Mutating a minibinder against a Sinomonas MerR family regulator

A phenylalanine on one of the target's helices is the most distinctive residue of this binding site, offering an aromatic ring among lysines and arginines. The target is a putative MerR family transcriptional regulator from Sinomonas, and the binder is a helical protein of 65 residues. All structures and changes in binding described here are predictions of a computational model, not experimental observations.

Target sequence: MKLGELAARTGTPAATIKFYLREGLLPAGRAVNATLADYGDPHVRRLGTIRVLRKGLGLSVATVRAIVDLIEGGEDRIEVMKALRSVVLGLGTPQPGRTEAASRVVRERGWPDVPTAARAALDDHLEAMERLGAPVSERVLSAYAEAADLIAAADVADVDGAGDLEDLVSRAAVGMHMNRQLVLRLVALAQTSRSILHYGPTMSGPSRLAPPAPDHD

Starting binder sequence: MSEVIEYFRDFLEKYLKKPPDSDNSADIIEDALDEFYELLDQYKDYLDDDDREELMELIERYFGI

Predicted starting complex, target first:
């Protein structure tokens, strides 16, 4: 189909499709001549994927580009899924462990002591906390690691029902992003709730009123 | 309808004169495209086919698409 028909079928404006072609999110169509290209069902599908990631999740073009690269370059589903977590969560490259605090957590939790992007990100953050004069206590770090282990144990990666790599990656990216947002919101609710219980006045006598909730606008 | 065309030019100048401060220039371009198409629909009764084609060529040329 021509670009105009692709735009009509997908609801994606023609200039936006040209932009996605330039950014490498959409593969080139088959050249018909110097000015015309032929597009097919893979392009319709990719525009659907881009729409979910860009408009549905609000992921940056750079993040969507990295996800597209995993789909197009991935040879093994398991390796693609390992890489996808780093891309969606914005993690760097794997590095050997550097901090004693993180090494203690790994030993206490019985987690594998191997170089991962997640381990490198934790080490980087712990080092940043030290540089800022705000080191985390061993007690707090151990409590947070225990909570993280419970969250990880509750997570179930479902890679079995997916027939197509692009569908698998798209659904997994949605799940990873939404679950991270869920955890952040639950923590915020828990912190707010404990603050209300500790500092919020209750009707302990006549005429006493609780302060209003904070204005988040 | 020179007022409508000038309105679109002011819109483009807003995005073209504001250099990106980070690696999110692609996000800014897509936002500009989204807003541009919303404006085209909003002003469709004030633009003939030649006007719309001129504006489409303008934005594609400015963003290199």
């Amino acid at each position: 189909m021509k670009l105009g028909e692709l735009a009509a079928r997908t609801g994606t404006p023609a200039a936006t499709i040209k932009f996605y072609l330039r950014e490498g999110l959409l593969p080139a169509g088959r050249a018909v001549n110097a000015t015309l290209a032929d597009y097919g069902d893979p392009h319709v599908r990719r525009l659907g994927t881009i729409r979910v990631l860009r408009k549905g999740l609000g992921l940056s073009v750079a993040t969507v580009r990295a996800i597209v690269d995993l789909i197009e370059g991935g040879e093994d589903r398991i390796e693609v899924m390992k890489a996808l977590r780093s891309v969606v969560l914005g993690l760097g490259t794997p590095q050997p462990g550097r901090t004693e605090a993180a090494s203690r957590v790994v030993r206490e939790r019985g987690w594998p002591d191997v170089p991962t992007a997640a381990r490198a990100a934790l080490d980087d953050h712990l080092e940043a906390m030290e540089r800022l004069g705000a080191p985390v206590s061993e007690r707090v770090l151990s409590a947070y690691a225990e909570a993280a282990d419970l969250i990880a144990a509750a997570d179930v990666a479902d890679v079995d029902g997916a027939g197509d790599l692009e569908d698998l990656v798209s659904r997994a990216a949605v799940g990873m992003h939404m679950n991270r947002q869920l955890v952040l919101r639950l923590v915020a609710l828990a912190q707010t709730s404990r603050s209300i219980l500790h500092y919020g006045p209750t009707m302990s006598g006549p005429s006493r009123l609780a302060p209003p909730a904070p204005d988040h606008d | 309808m020179s007022e409508v065309i000038e309105y679109f030019r002011d819109f483009l100048e807003k995005y073209l004169k504001k250099p990106p401060d980070s690696d999110n220039s692609a996000d800014i371009i897509e936002d500009a495209l989204d807003e541009f198409y919303e404006l085209l629909d909003q002003y469709k009764d004030y633009l003939d086919d030649d006007d719309r084609e001129e504006l489409m060529e303008l934005i594609e040329r400015y963003f290199g698409i």

The binder's second helix lies across the target's Phe19, and its third helix and C-terminus meet the target's Lys18 and Arg22. Each candidate is made from the best design so far, initially the starting binder, and compared with it.

The first candidate combines D27N, E30V, L33M and E60A. In the second helix, Asp27 forms a salt bridge with the target's Arg54, Glu30 pairs with its Arg54 and Lys55, and Leu33 rests on its Ala15 and Phe19. Glu60, in the third helix, pairs with the target's Lys18. The binder bearing these mutations is predicted to stick far worse than the best design so far. The model finds no reliable binding mode. Removing so much negative charge opposite a basic surface is a plausible cause, although no single mutation can be blamed.

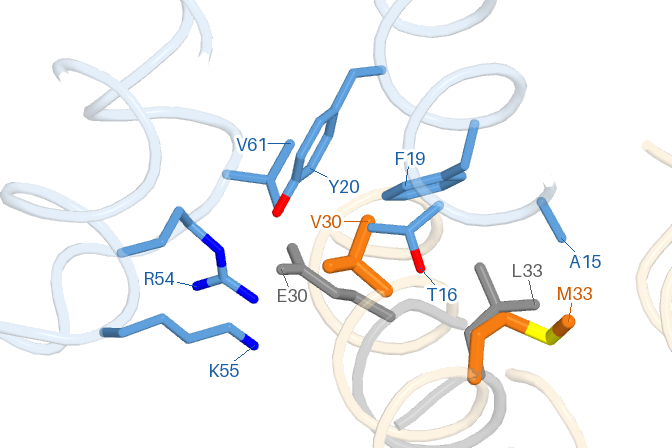
E30V and L33M laid onto the earlier pose near the target's Phe19, Tyr20, Arg54 and Lys55, with old side chains gray, new ones orange and target residues blue. Only one of the repeated predictions is pictured each time, with dashes for its possible hydrogen bonds; the text goes by what most predictions agree on, which may be fewer bonds.

The next candidate carries A26D, E30I, Y37F and I65Y. Ala26 sits against the target's Val61, and Glu30 supplements its salt bridges with a hydrogen bond to the target's Tyr20. Tyr37 hydrogen-bonds to the backbone of the target's Ala15, while the C-terminal Ile65 lies against its Ala15, Lys18, Phe19 and Arg22. Set against the best design so far, the modelled binding is far worse, and no trustworthy pose emerges. Isoleucine and phenylalanine lack the polar groups they replace, and aspartate puts a charge beside a nonpolar residue. Any of these could contribute.

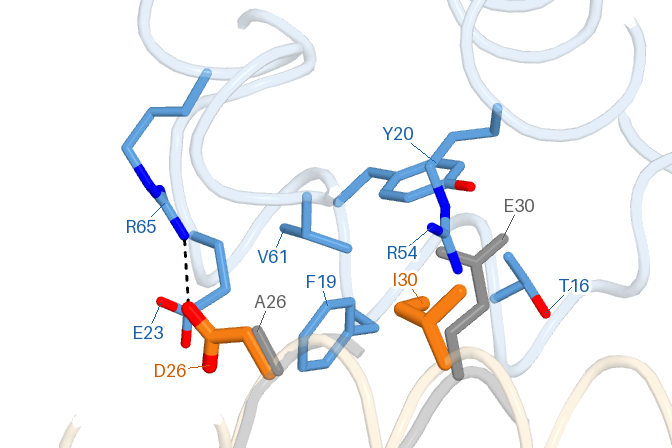
E30I and A26D, with the target's Phe19, Tyr20, Glu23, Arg54 and Val61.

The mutation I65L alone changes the branching of the terminal side chain that covers the target's Ala15, Lys18, Phe19 and Arg22. In this mutant, predicted target binding is essentially preserved. Leucine meets the same residues, and the binder's Glu60 additionally touches the target's Ala15. The patch apparently accepts either shape, but the mutation is not kept.

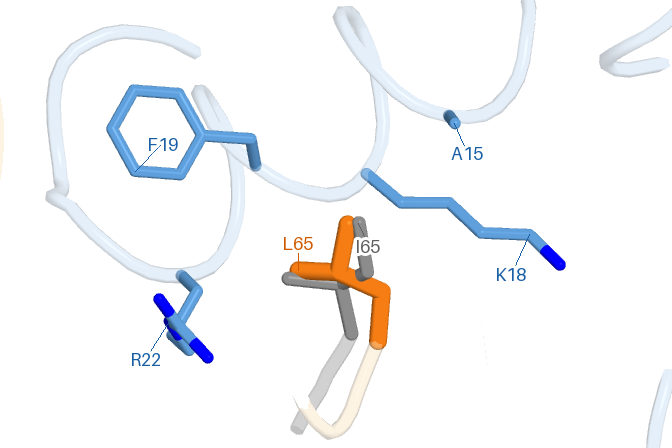
I65L beside the target's Ala15, Lys18, Phe19 and Arg22.

E30Q substitutes an amide for the carboxylate of Glu30, which lies on the target's Phe19 and Tyr20 and pairs with its Arg54 and Lys55. The binder bearing E30Q is expected to hold the target less well than the best design so far. Glutamine hydrogen-bonds to Tyr20 and Arg54, but the salt bridges and the Phe19 contact disappear. Since the side chains are almost the same size, the cost probably comes from the lost charge.

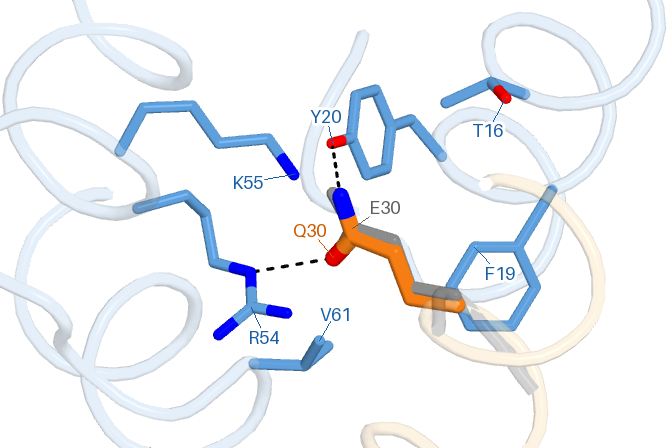
E30Q among the target's Phe19, Tyr20, Arg54 and Lys55.

L33T alters the second-helix leucine that rests on the target's Ala15 and Phe19. Relative to the best design so far, the prediction is far worse, and the model cannot place the binder with confidence. Threonine is shorter, brings a hydroxyl into a nonpolar contact and is a poor helix former, so it probably makes an inadequate partner for the aromatic ring.

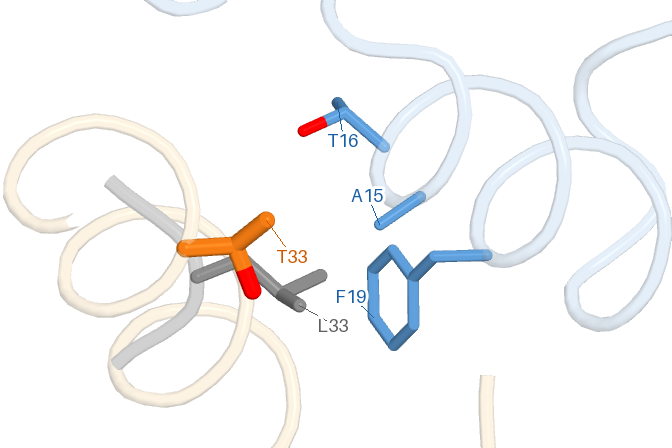
L33T with the target's Ala15, Thr16 and Phe19.

Another candidate joins I5V, Y37H, D48T and I65L. The binder's Ile5, in the first helix, and Asp48, in a loop, have no stable contact with the target. Tyr37 touches the target's Pro13 and Ala15, and Ile65 occupies the patch around its Phe19 and Arg22. Computed target binding is largely unchanged, and the set is not retained. His37 reaches only Pro13, giving up the backbone hydrogen bond, while Leu65 keeps the terminal contacts and Glu60 again touches Ala15. In this combination the lost bond has no evident net cost.

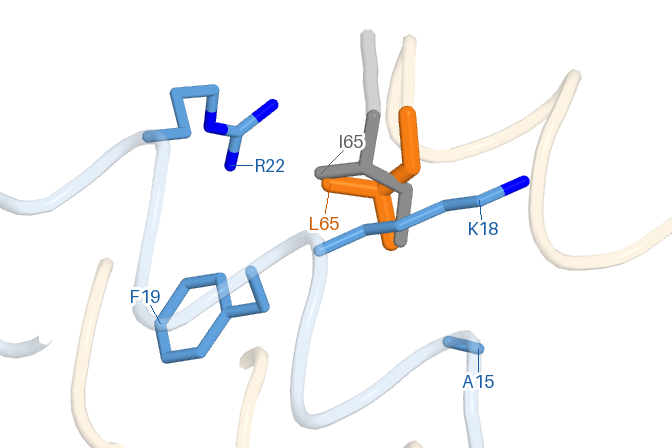
I65L against the target's Ala15, Lys18, Phe19 and Arg22.

E30Q then returns with D51E, L58I and I65L. Glu30 is the partner of the target's Arg54 and Lys55, and Ile65 reaches its Arg22 and neighbouring residues, whereas the binder's Asp51 and Leu58, in the third helix, make no lasting target contact. This binder is predicted to stick worse than the best design so far. Gln30 lies against the target's Phe19, Tyr20, Arg54 and Val61 and keeps the bond to Tyr20, but forms no salt bridge. Leu65 misses Arg22, and Tyr37 loses its hydrogen bond. The result agrees with that of E30Q alone, though the other mutations may contribute.

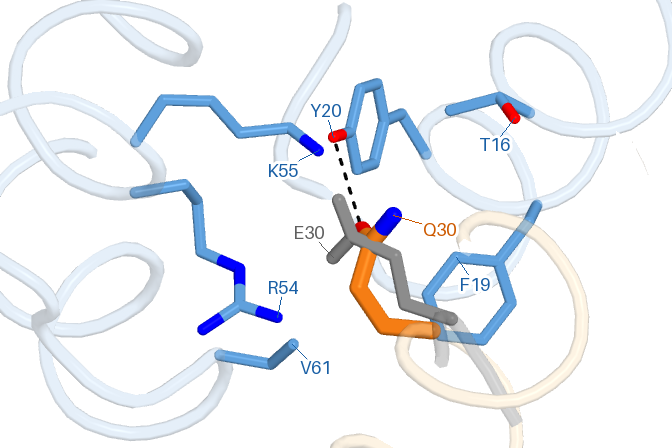
E30Q with the target's Phe19, Tyr20, Arg54, Lys55 and Val61.

The following candidate contains A32G, E35D, Y37H and E57D. Of the binder residues replaced, only Tyr37 consistently meets the target, at Pro13 and Ala15. Compared with the best design so far, the variant comes out worse in the model. His37 retains just Pro13, and Ile65 leaves the target's Lys18, although the backbone of the binder's Gly64 gains a hydrogen bond to its Arg22. Glycine and aspartate favor helices less than the residues they replace, which may add to any effect of the histidine.

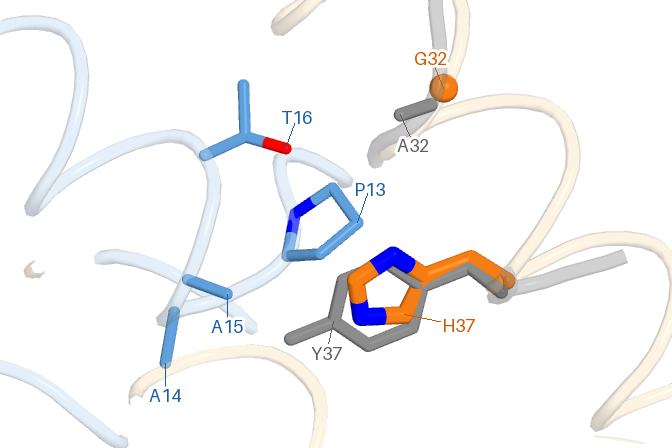
Y37H and A32G, with the target's Pro13, Ala14, Ala15 and Thr16.

L33W puts the largest side chain in place of the leucine facing the target's Ala15 and Phe19. Predicted target binding is greatly diminished, with no dependable pose to inspect. The indole ring is probably too bulky for this space. Together with L33T, this suggests that both size and nonpolar character matter here.

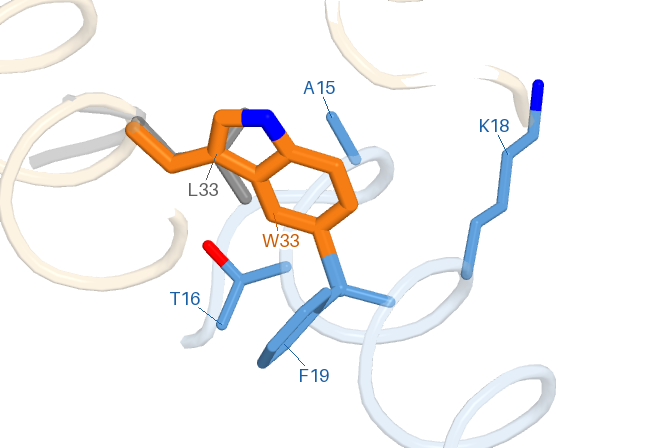
L33W near the target's Ala15, Thr16, Lys18 and Phe19.

I65R introduces a positive charge at the C-terminus, where isoleucine lies against the target's Ala15, Lys18, Phe19 and Arg22. The binder bearing I65R is predicted to stick about as well as the best design so far, and is not adopted. Arginine only grazes Lys18. The binder's Ile59, Glu60 and Phe63 now meet the target's Ala15, while Leu33 leaves it and Phe63 loses its backbone hydrogen bond to Arg22. The new third-helix contacts may compensate, which would make the terminal side chain less essential than it looks.

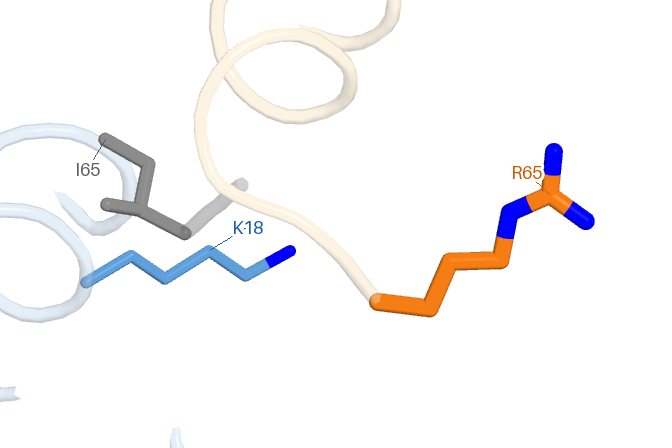
I65R and the target's Lys18, with the old binder laid onto the new pose.

A26R, D27N, D34A and I65L are next made together. Ala26 adjoins the target's Val61, and Asp27 bonds to that valine's backbone while pairing with the target's Arg54. Asp34 pairs with the target's Lys55, and Ile65 covers the patch by its Arg22. The computed comparison with the best design so far is much less favorable, and the binder has no convincing placement. As I65L is neutral alone, suspicion falls on the second-helix mutations, which remove acids and add a bulky positive residue near a basic surface.

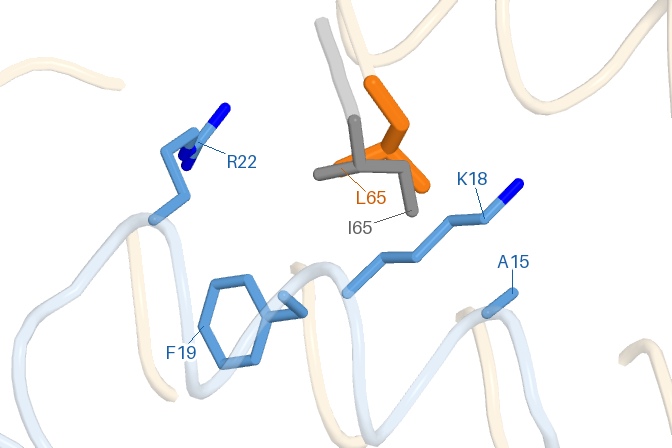
I65L laid onto the earlier pose, beside the target's Ala15, Lys18, Phe19 and Arg22.

A further candidate remodels the second helix with I29E, E30Q, L33V and Y37A. Ile29, Glu30 and Leu33 surround the target's Phe19, Glu30 also pairs with its Arg54 and Lys55, and Tyr37 touches its Pro13 and Ala15. Modelled target binding is about preserved, so the starting binder stays in place. Glu29 keeps the Phe19 contact and forms a salt bridge with the target's Arg22, though it approaches the like charge of the target's Glu23. Gln30 hydrogen-bonds to Tyr20 and Arg54, Val33 holds Ala15 and Phe19, and Ala37 still touches Pro13. The binder's Asp34 gains a hydrogen bond to the target's Thr16. These new polar contacts may offset the cost of E30Q. Valine has the shape of threonine without its hydroxyl, which may explain why it is tolerated in this setting.

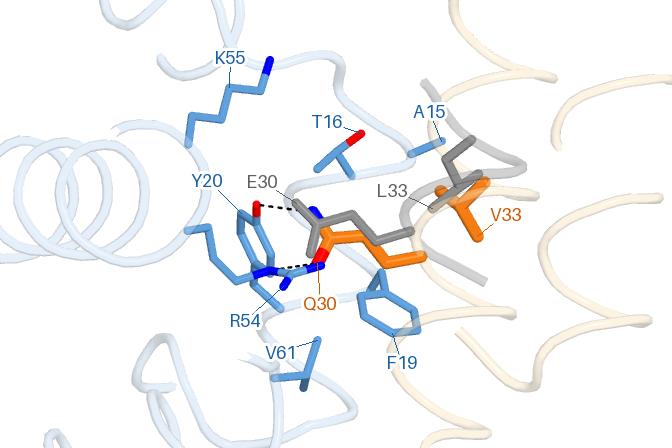
E30Q and L33V with the target's Ala15, Phe19, Tyr20, Arg54 and Lys55.

K17A, E53K and E57D, at first- and third-helix positions without persistent target contacts, are combined with I65L at the terminal patch around the target's Phe19 and Arg22. This binder is expected to stick about as well as the best design so far, and is set aside. Leu65 reproduces the isoleucine's contacts, and Tyr37 loses its hydrogen bond without evident penalty. These changes of charge probably lie too far from the interface to matter much.

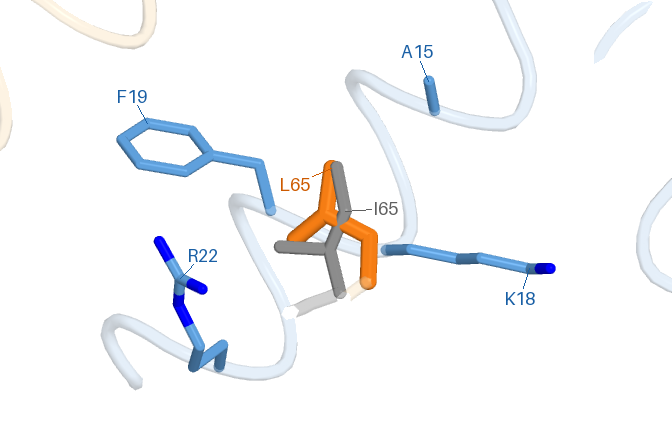
I65L next to the target's Ala15, Lys18, Phe19 and Arg22.

E60W replaces the third-helix glutamate that lies along the target's Lys18 and forms a salt bridge with it. Against the best design so far, the predicted binding is worse. Tryptophan touches the target's Ala14 and Lys18 but cannot form an ion pair. The added nonpolar surface apparently does not repay the loss of the charge.

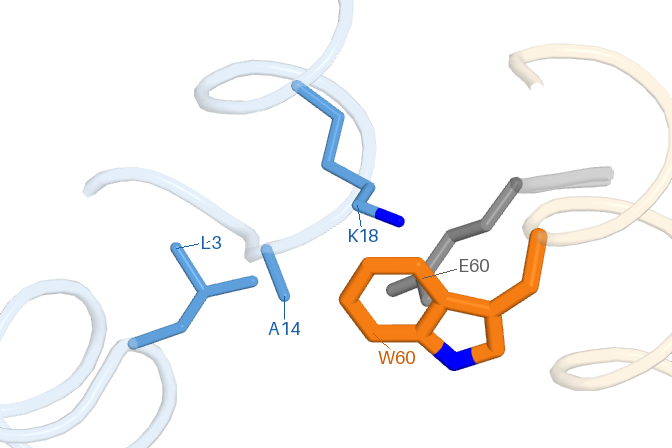
E60W with the target's Leu3, Ala14 and Lys18, the old binder being laid onto the new pose.

A26K lengthens the small second-helix residue that sits against the target's Val61. In this mutant, computed target binding is sharply diminished. The binder takes up a different pose, in which Lys26 has no stable partner on the target. A long, charged side chain probably cannot be accommodated where a methyl group fits, and the nearby basic residues may also repel it.

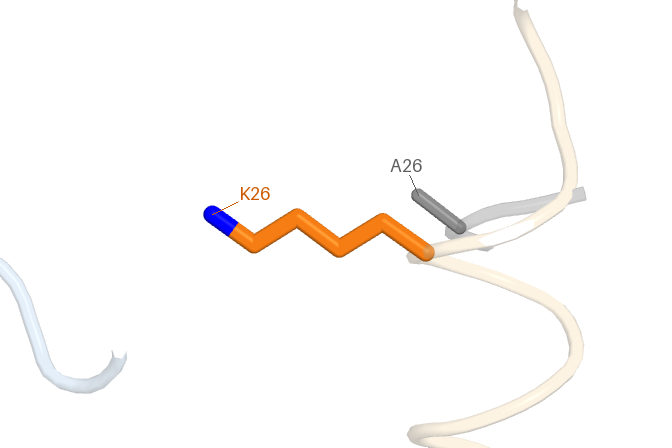
A26K, with the old binder laid onto the new pose.

P19A changes the binder's Pro19, a first-helix residue with no regular target contact. The binder bearing P19A is predicted to stick better than the best design so far, and takes its place. Ala19 does not engage the target either, and Leu33 even loses its contact with the target's Ala15, so the contacts do not explain the gain. Relief of the backbone constraint imposed by proline is one possibility.

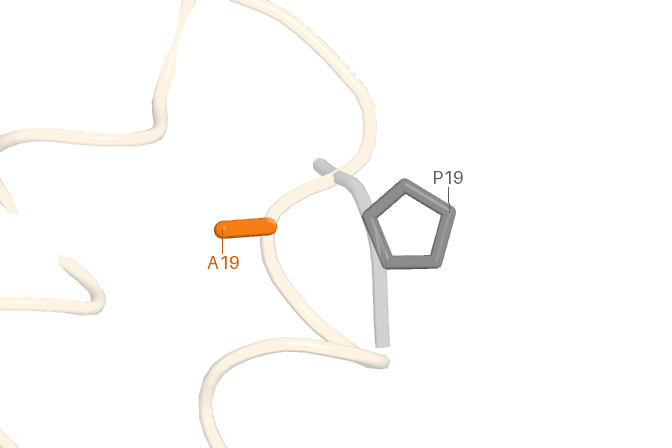
P19A in the binder, with no target residue close enough to be drawn.

On this new background, Y37H is tried alone, replacing the tyrosine that touches the target's Pro13 and Ala15 and bonds to the latter's backbone. Next to the best design so far, the modelled binding is worse. Histidine again reaches only Pro13, presumably because it is shorter. Tyrosine therefore seems useful, although its loss has been absorbed in some combinations.

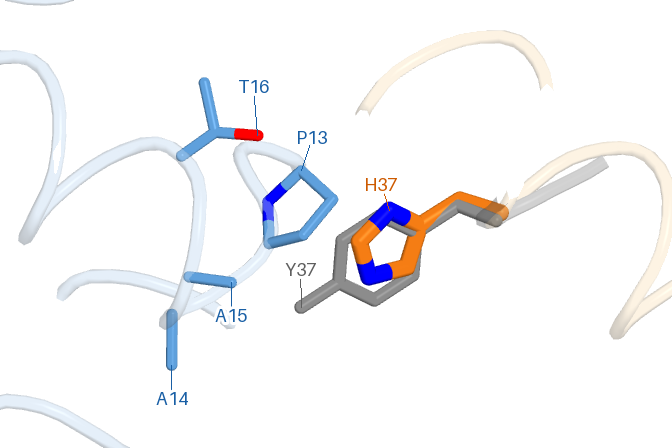
Y37H beside the target's Pro13, Ala14, Ala15 and Thr16.

L12T, P20D, A32G and I65L are also added to the P19A design. The binder's Leu12 and Pro20, in the first helix, and Ala32, in the second, lack steady target contacts. Ile65 here touches the target's Ala15, Phe19 and Arg22. Predicted target binding is enhanced, and the whole set is carried forward. Leu65 also reaches the target's Lys18, and Leu33 regains Ala15, while the other new residues stay off the interface. No mutation can be given the credit, since I65L was neutral on the starting background and A32G also appeared in a poorer candidate. A small adjustment of the binder's fold may be involved.

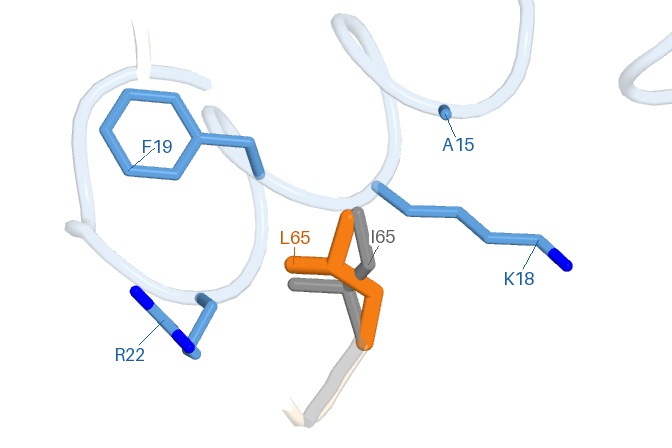
I65L with the target's Ala15, Lys18, Phe19 and Arg22.

This last candidate is the best design overall, carrying L12T, P19A, P20D, A32G and I65L. It is predicted to bind better than the starting binder, through a confidently modelled and nearly unchanged interface.

Final binder sequence: MSEVIEYFRDFTEKYLKKADDSDNSADIIEDGLDEFYELLDQYKDYLDDDDREELMELIERYFGL

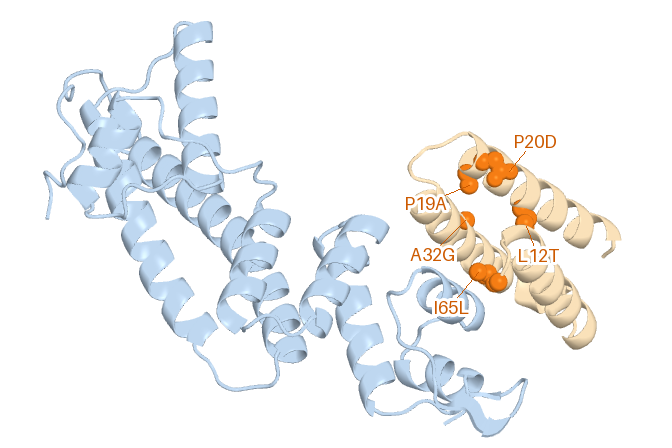
The final complex, with the target pale blue, the binder pale orange and the side chains that differ from the start shown as orange spheres.

For this target, the predictions favor a binder whose second helix combines a nonpolar centre with acidic flanks. Position 33 suits a medium-sized hydrophobic residue against the target's Ala15 and Phe19, supported by Ile29, and position 26 suits a small one against the target's Val61. Glutamate is preferred at position 30, facing the target's Arg54 and Lys55, and at position 60, facing its Lys18. Asp27 and Asp34 complete the charge pairing, although neither is tested alone. Tyrosine is preferred to histidine at position 37, while position 65 accepts isoleucine, leucine and even arginine. The predictions argue against threonine or tryptophan at 33, lysine at 26, and removing interface acids without compensation. The predicted gains come with that core intact and with mutations lying mostly outside the interface.